The target is a MoaD/ThiS family protein from the Asgard group.

Target sequence: MAQVLVKFFATIREVTGVKSIELEVGNIRELLKLLVQTYGNKFKDTVLDNDTGELKQFFSCMINGKRIELLEGYDTVLKDNDAVALFPPVGGG

Starting antibody Fv, numbered sequentially along each chain: VH: QVQLQQSGPRLVRPSQTLSLTCAISGDSVSSSLVAWSWIRQSPSRGLEWLGRTYYKSRWHNDYAVSVKSRITVNPDTSRNQFTLQLNSVTPEDTALYYCARGIGRITPSYFDYWGQGTLVTVSS VL: QSALTQPASVSGSPGQSITISCTGTSSVIGYMILLTWYQQHPDKAPKVLLYYITYRASGVSSRFSGSKSGNTASLTISGLQAEDQADYHCSSAAGEYTLVFGGGTKLTVL

A model of the two together, with the target as the first chain:
Amino acid sequence: MAQVLVKFFATIREVTGVKSIELEVGNIRELLKLLVQTYGNKFKDTVLDNDTGELKQFFSCMINGKRIELLEGYDTVLKDNDAVALFPPVGGG
Amino acid sequence: QVQLQQSGPRLVRPSQTLSLTCAISGDSVSSSLVAWSWIRQSPSRGLEWLGRTYYKSRWHNDYAVSVKSRITVNPDTSRNQFTLQLNSVTPEDTALYYCARGIGRITPSYFDYWGQGTLVTVSS
Amino acid sequence: QSALTQPASVSGSPGQSITISCTGTSSVIGYMILLTWYQQHPDKAPKVLLYYITYRASGVSSRFSGSKSGNTASLTISGLQAEDQADYHCSSAAGEYTLVFGGGTKLTVL
């Protein structure tokens, strides 16, 4: 368990109604479960892949500015004071 | 085990400053993952969070809008305690005052340890 | 008015299950992941029961459970016992740096 700041961007922020929340959580998989429990099907259907419970294609999660794919994925161990950012797909490119 | 011991006067006259102290044992006022709050309780208002202090790279304070112009919460690292000062009190400030340790520094979450409470009466 | 609304009182008989509601307004709704429940016996400080809506604090009986539907969180006490007679308070963050409590619910065990 670590005390982290979770930041929500663009359409994800519209679903949560807040730009950021500080939470105690151990990894991203745990975080996503808490977010579904709180924000319900609107979060689940907008943000997550229904089959895997992980982010939809082109949604991204960064820990301290680094994509989780460059770390240990959804099981990356969080540390106190980490910043976790959730982004929807962006255009361009 | 964390314990919070409150002290301070129980009778304060209108227009004076209410001052309370919360002494901490089993933890440090500068502990890195917690915040130190004052909360009061009255029959008319129930529980009311007033404000807090916490350390994250430097000392921070957050205050409830209802008291923001009158409140100060200060840490004292040498005595391992924190204080409440509430200026210009009126009888509406009569309440049971608690200090508490809180989880969550940026976004406050819950209070896991509470002081014993101090009933403060504001009356002439 | 409070951003968290609780009924003023609830009652139940020993062995029954009861539920206490806590409904958030727009200022707290997005922060209700941090919804917390406290039990307070007379002349005692509040004691945390549940946090993050459903997580039981250390040493809290599994008879206490939490849930949320829409903007209403619920505390359920199963197998009601005489010592459950107390005041119950919910709280939530109301912004990045602020917190509010509900008005409290007095539970009477008949």

All structures and binding outcomes here are computed predictions, and none comes from an experiment.

What does VL glycine 30 to valine do? The glycine makes a backbone hydrogen bond to target Tyr39.

Prediction: The substitution is predicted to be deleterious and is dropped. Valine keeps the bond and adds contact with target Gly17 and Val18, so the contacts do not explain the loss. The loop may need glycine's backbone freedom.

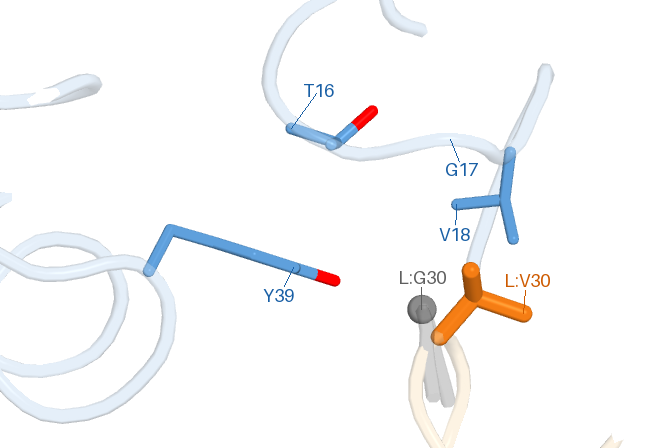
VL glycine 30 to valine near target Gly17, Val18 and Tyr39, with the old residue gray, the new one orange and the target blue. These views use one predicted model apiece and draw its polar contacts as dashes; the discussion ignores those that don't recur across predictions.

What happens with VH arginine 105 to glutamine plus VL isoleucine 33 to leucine? The arginine hydrogen-bonds to target Asn81 and, through its backbone, Glu22. The isoleucine sits against target Ile21, Leu23, Leu34 and Thr38.

Prediction: Predicted affinity is higher, and this variant becomes the baseline. Glutamine keeps only the backbone bond, and VH Thr107 gains one to target Glu22. Leucine touches the same largely hydrophobic patch between strand and helix, where its different branching may fit better.

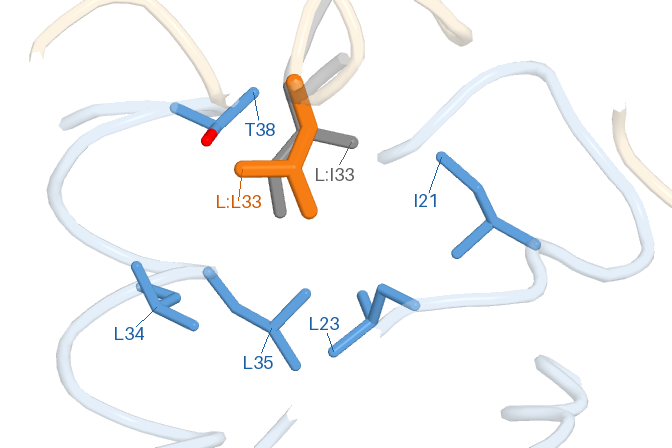
VL isoleucine 33 to leucine among target Ile21, Leu23, Leu34 and Thr38.

How does VH leucine 33 to asparagine fare alongside VL threonine 54 to isoleucine? The leucine contacts target Gln3 and Asp80, with a backbone bond to Gln3. The threonine has no steady contact in this baseline.

Prediction: Predicted affinity is lower, so the baseline stays. Asparagine hydrogen-bonds to target Asp80 but loses the backbone bond, while isoleucine only grazes target Gln37. The new polar contact may not repay what leucine provides.

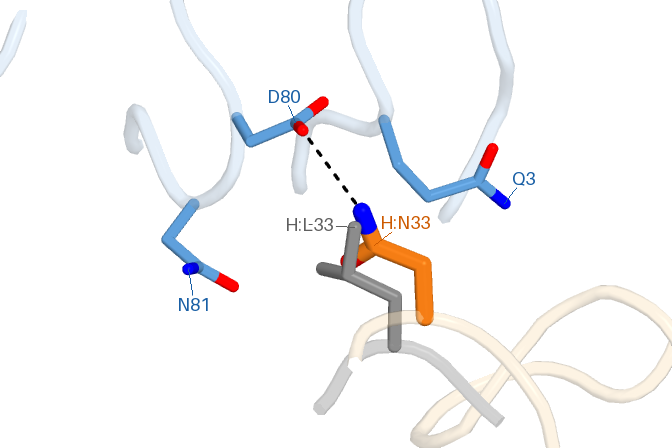
VH leucine 33 to asparagine beside target Gln3 and Asp80.

What follows from combining VH leucine 33 to glycine, VH threonine 107 to serine and VL methionine 32 to proline? The leucine touches target Gln3 and Asp80, the threonine lies against target Ile21 and bonds to Glu22, and the methionine has no stable partner.

Prediction: The combination is predicted to be strongly deleterious and is discarded. Glycine loses leucine's contacts, serine leaves target Ile21, and proline meets target Thr38 and Tyr39 as the binder shifts. Lost packing and a constrained VL loop could both contribute.

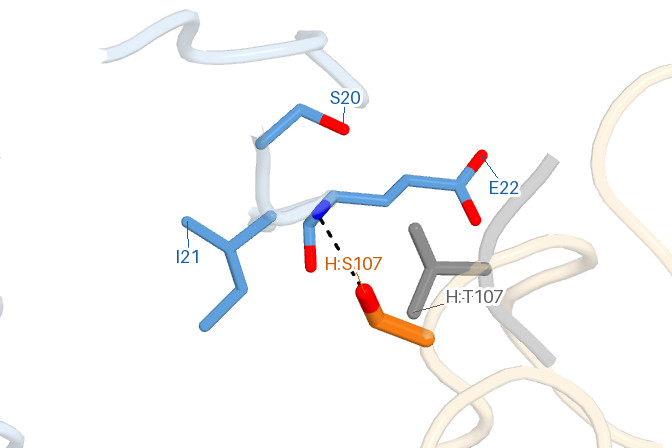
VH threonine 107 to serine beside target Ser20, Ile21 and Glu22.

What about VH glycine 104 to alanine with VL tyrosine 52 to asparagine? The glycine brushes target Gln3 and Glu22. The tyrosine rests on target Leu23 and Glu24 and hydrogen-bonds to the latter's backbone.

Prediction: Predicted affinity is much lower, and neither is kept. The binder moves, with alanine contacting target Glu22 and asparagine scarcely reaching Glu24. Losing the aromatic ring is a plausible cause, though it is not tested alone.

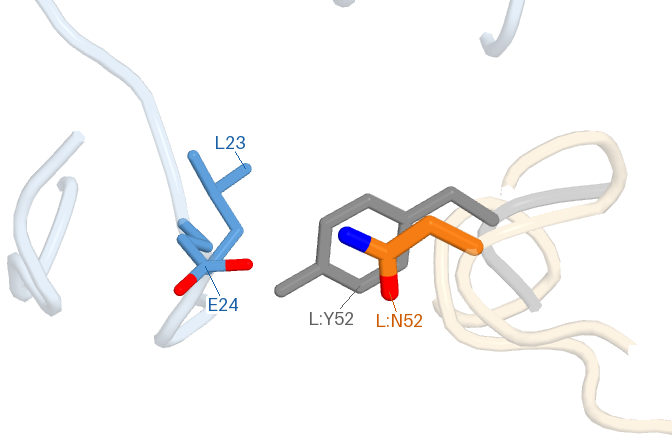
VL tyrosine 52 to asparagine near target Leu23 and Glu24.

How does VH leucine 33 to asparagine behave with VL glycine 30 to lysine? The old residues make backbone bonds to target Gln3 and Tyr39 respectively, and the leucine also touches target Asp80.

Prediction: The baseline stands, as this pair is predicted to be strongly deleterious. Asparagine retains only contact with target Gln3. Lysine adds contact with target Gly17 and Val18, but VL Glu96 loses a salt bridge to target Lys19. Both positions have figured in earlier losses, so each may contribute.

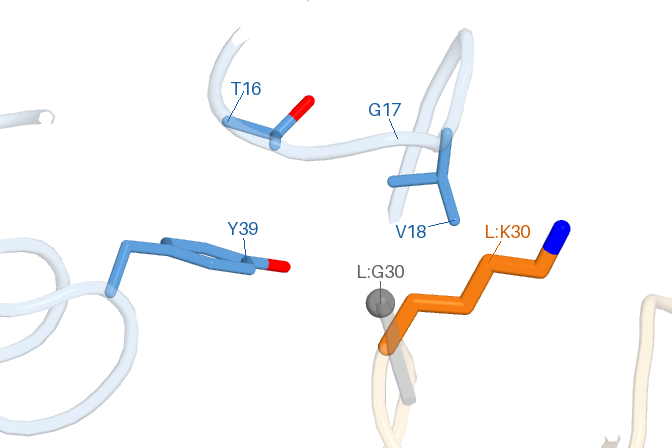
VL glycine 30 to lysine near target Gly17, Val18 and Tyr39.

What is the effect of VL leucine 33 to tyrosine? The leucine nestles among target Ile21, Leu23, Leu34 and Thr38.

Prediction: Predicted affinity is far lower, and leucine stays. The complex cannot be modelled with confidence, so the new contacts are unknown. Tyrosine is probably too bulky for this patch.

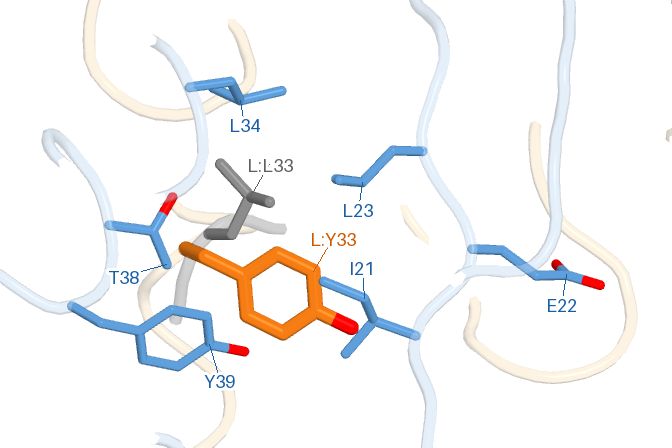
VL leucine 33 to tyrosine with target Ile21, Leu23, Leu34 and Thr38.

What does the reversal VH glutamine 105 to arginine do? The glutamine makes only a backbone bond to target Glu22.

Prediction: It is predicted to be roughly neutral, and glutamine remains. Arginine keeps that bond and regains the one to target Asn81, to little apparent effect. This variant differs from the start only by VL Leu33, which points to that leucine as the source of the earlier gain.

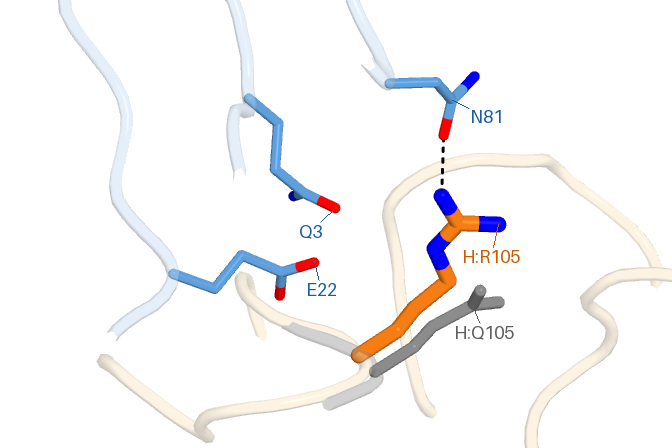
VH glutamine 105 to arginine near target Gln3, Glu22 and Asn81.

What comes of VL glycine 30 to threonine with VL tyrosine 31 to tryptophan? The glycine bonds to target Tyr39, and the tyrosine covers target Val18 and Ile21.

Prediction: With much lower predicted affinity, the variant is set aside. Both positions keep their contacts, which therefore explain little. Larger side chains may strain this loop.

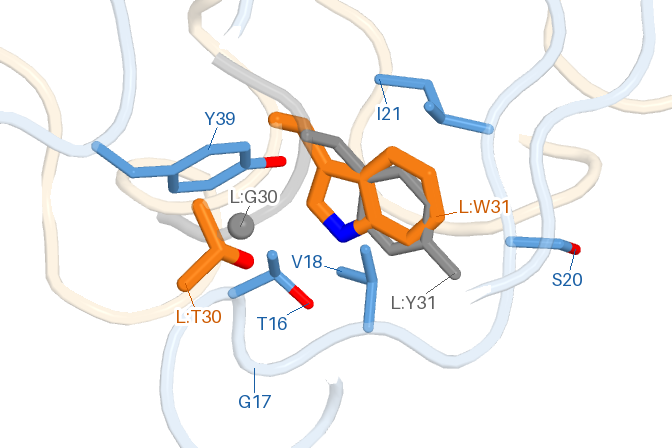
VL glycine 30 to threonine and tyrosine 31 to tryptophan near target Val18, Ile21 and Tyr39.

How does VL leucine 33 to threonine compare? Here again the leucine contacts target Ile21, Leu23, Leu34 and Thr38.

Prediction: Threonine is predicted to be deleterious and is not adopted. It gains a hydrogen bond to target Thr38 but no longer reaches Ile21. A polar bond seems a poor exchange for hydrophobic coverage here.

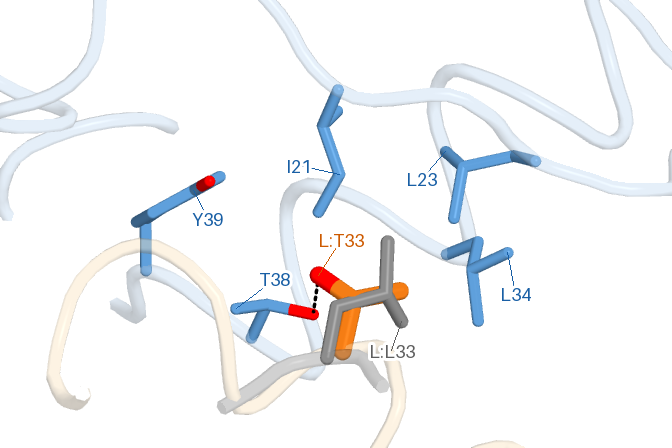
VL leucine 33 to threonine among target Ile21, Leu23, Leu34 and Thr38.

What results from VH isoleucine 103 to arginine, VH tyrosine 110 to arginine and VL leucine 99 to valine? The isoleucine lightly touches target Gln3, the tyrosine skims target Glu24, and the leucine makes no lasting contact.

Prediction: Together they are predicted to be beneficial, and all enter the baseline. Both arginines form salt bridges with target Glu24, and VH Arg103 also hydrogen-bonds to target Gln3. Valine has no steady contact. Charge pairing is the likely reason, although no substitution is isolated.

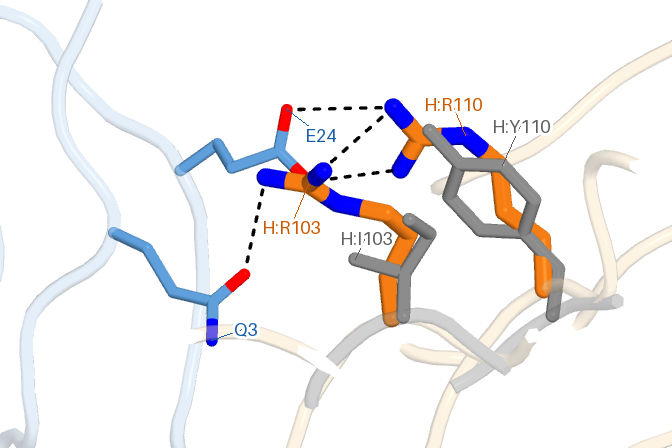
VH isoleucine 103 to arginine and tyrosine 110 to arginine with target Gln3 and Glu24.

What if VH arginine 110 to histidine accompanies VL leucine 33 to serine? The arginine pairs with target Glu24, and the leucine covers the target's hydrophobic patch.

Prediction: Predicted affinity is lower, leaving the baseline unchanged. Histidine loses the salt bridge, and serine reaches only target Thr38, to which it hydrogen-bonds. Lost charge, lost packing or both may be responsible.

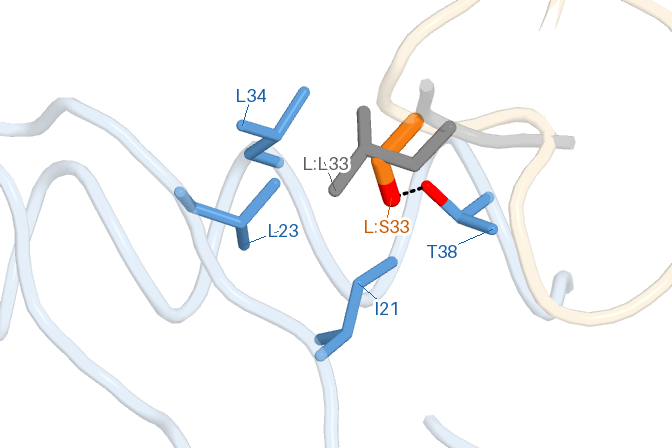
VL leucine 33 to serine with target Ile21, Leu23, Leu34 and Thr38.

What does VH proline 108 to isoleucine do? The proline lies in CDR-H3 without steady target contact.

Prediction: Predicted affinity is about the same, so proline is retained. Isoleucine does not engage the target either, and small contact changes elsewhere appear to balance out.

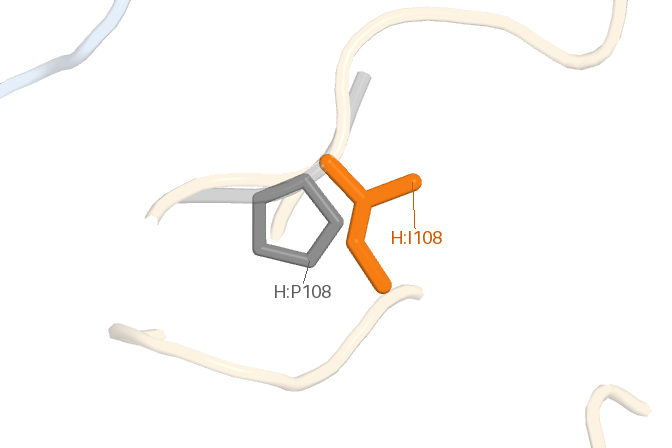
VH proline 108 to isoleucine, with no target residue close enough to draw.

How do VL leucine 34 to phenylalanine and VL tyrosine 52 to aspartate fare together? The leucine touches target Ile21, while the tyrosine engages target Leu23 and Glu24.

Prediction: This variant is predicted to be strongly deleterious and is dropped. No reliable bound arrangement emerges, so any explanation is tentative. Phenylalanine may crowd the interface, and aspartate would put a negative charge near target Glu24.

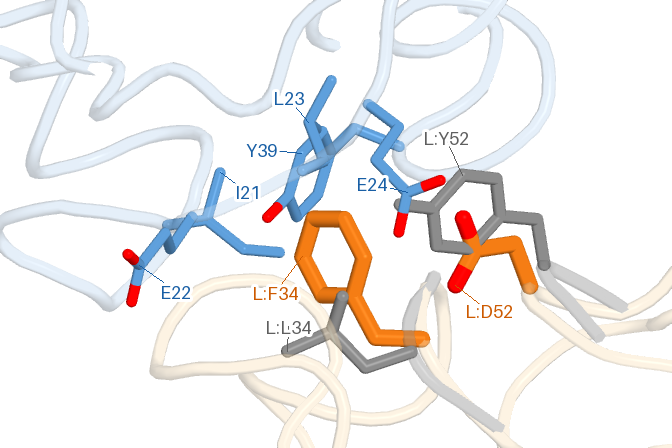
VL leucine 34 to phenylalanine and tyrosine 52 to aspartate, overlaid on the baseline's pose near target Ile21, Leu23 and Glu24.

What happens with VH isoleucine 106 to lysine, VL tyrosine 52 to serine and VL glutamate 96 to tyrosine? The isoleucine contacts target Leu5 and Glu22, the tyrosine rests on target Leu23 and Glu24, and the glutamate hydrogen-bonds to target Ser20.

Prediction: Predicted affinity is far lower, and none is carried forward. Lysine keeps a backbone bond to target Glu22 and bonds to Ser20 but leaves Leu5. Serine merely grazes target Leu34, and the new tyrosine bonds to the backbone of target Lys19 and Ser20. These polar contacts probably cannot replace the lost packing.

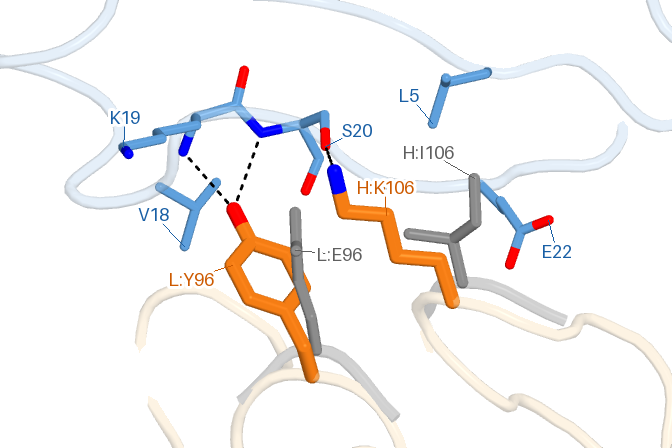
VH isoleucine 106 to lysine and VL glutamate 96 to tyrosine near target Leu5, Lys19, Ser20 and Glu22.

What is the effect of VL leucine 34 to valine? The leucine leans on target Ile21.

Prediction: Valine is predicted to be beneficial and joins the baseline. It only brushes target Ile21 and Glu22, but VH Gly104 and VL Tyr52 gain backbone bonds to target Gln3 and Gln37 respectively, while VH Arg103 loses its bond to target Gln3. The smaller side chain may let neighboring loops settle closer.

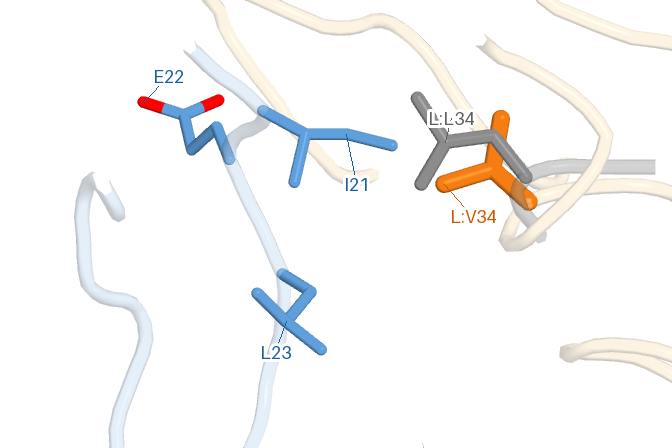
VL leucine 34 to valine beside target Ile21, Glu22 and Leu23.

The best design overall is: VH: QVQLQQSGPRLVRPSQTLSLTCAISGDSVSSSLVAWSWIRQSPSRGLEWLGRTYYKSRWHNDYAVSVKSRITVNPDTSRNQFTLQLNSVTPEDTALYYCARGRGQITPSRFDYWGQGTLVTVSS VL: QSALTQPASVSGSPGQSITISCTGTSSVIGYMLVLTWYQQHPDKAPKVLLYYITYRASGVSSRFSGSKSGNTASLTISGLQAEDQADYHCSSAAGEYTVVFGGGTKLTVL

It carries Arg103, Gln105 and Arg110 in VH, and Leu33, Val34 and Val99 in VL. Its predicted affinity is much higher than that of the starting design, and its interface is modelled with confidence.

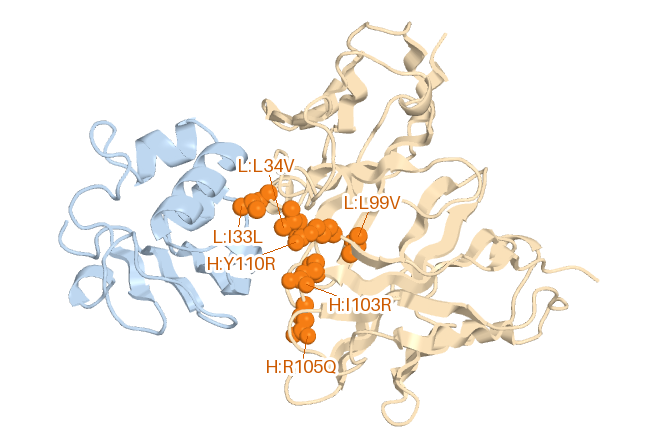
The whole final complex, with the target pale blue, the binder pale orange and side chains that differ from the start as orange spheres.

Against this target, the predictions favor a binder that hydrogen-bonds along the strand around target Glu22, using VH residues 105 to 107, and covers the adjacent hydrophobic patch. Leucine at VL 33 suits that patch best among the residues tried, and the smaller valine is preferred to leucine at VL 34. Arginines at VH 103 and 110 appear to suit target Glu24, while VH 105 accepts glutamine or arginine.

The predictions also favor keeping glycine at VL 30 and, on evidence from combined substitutions only, tyrosines at VL 31 and 52, aliphatic side chains at VH 33 and 106, and threonine at VH 107. They disfavor a bulky ring or a small polar residue at VL 33 and, more broadly, giving up hydrophobic packing to gain a hydrogen bond.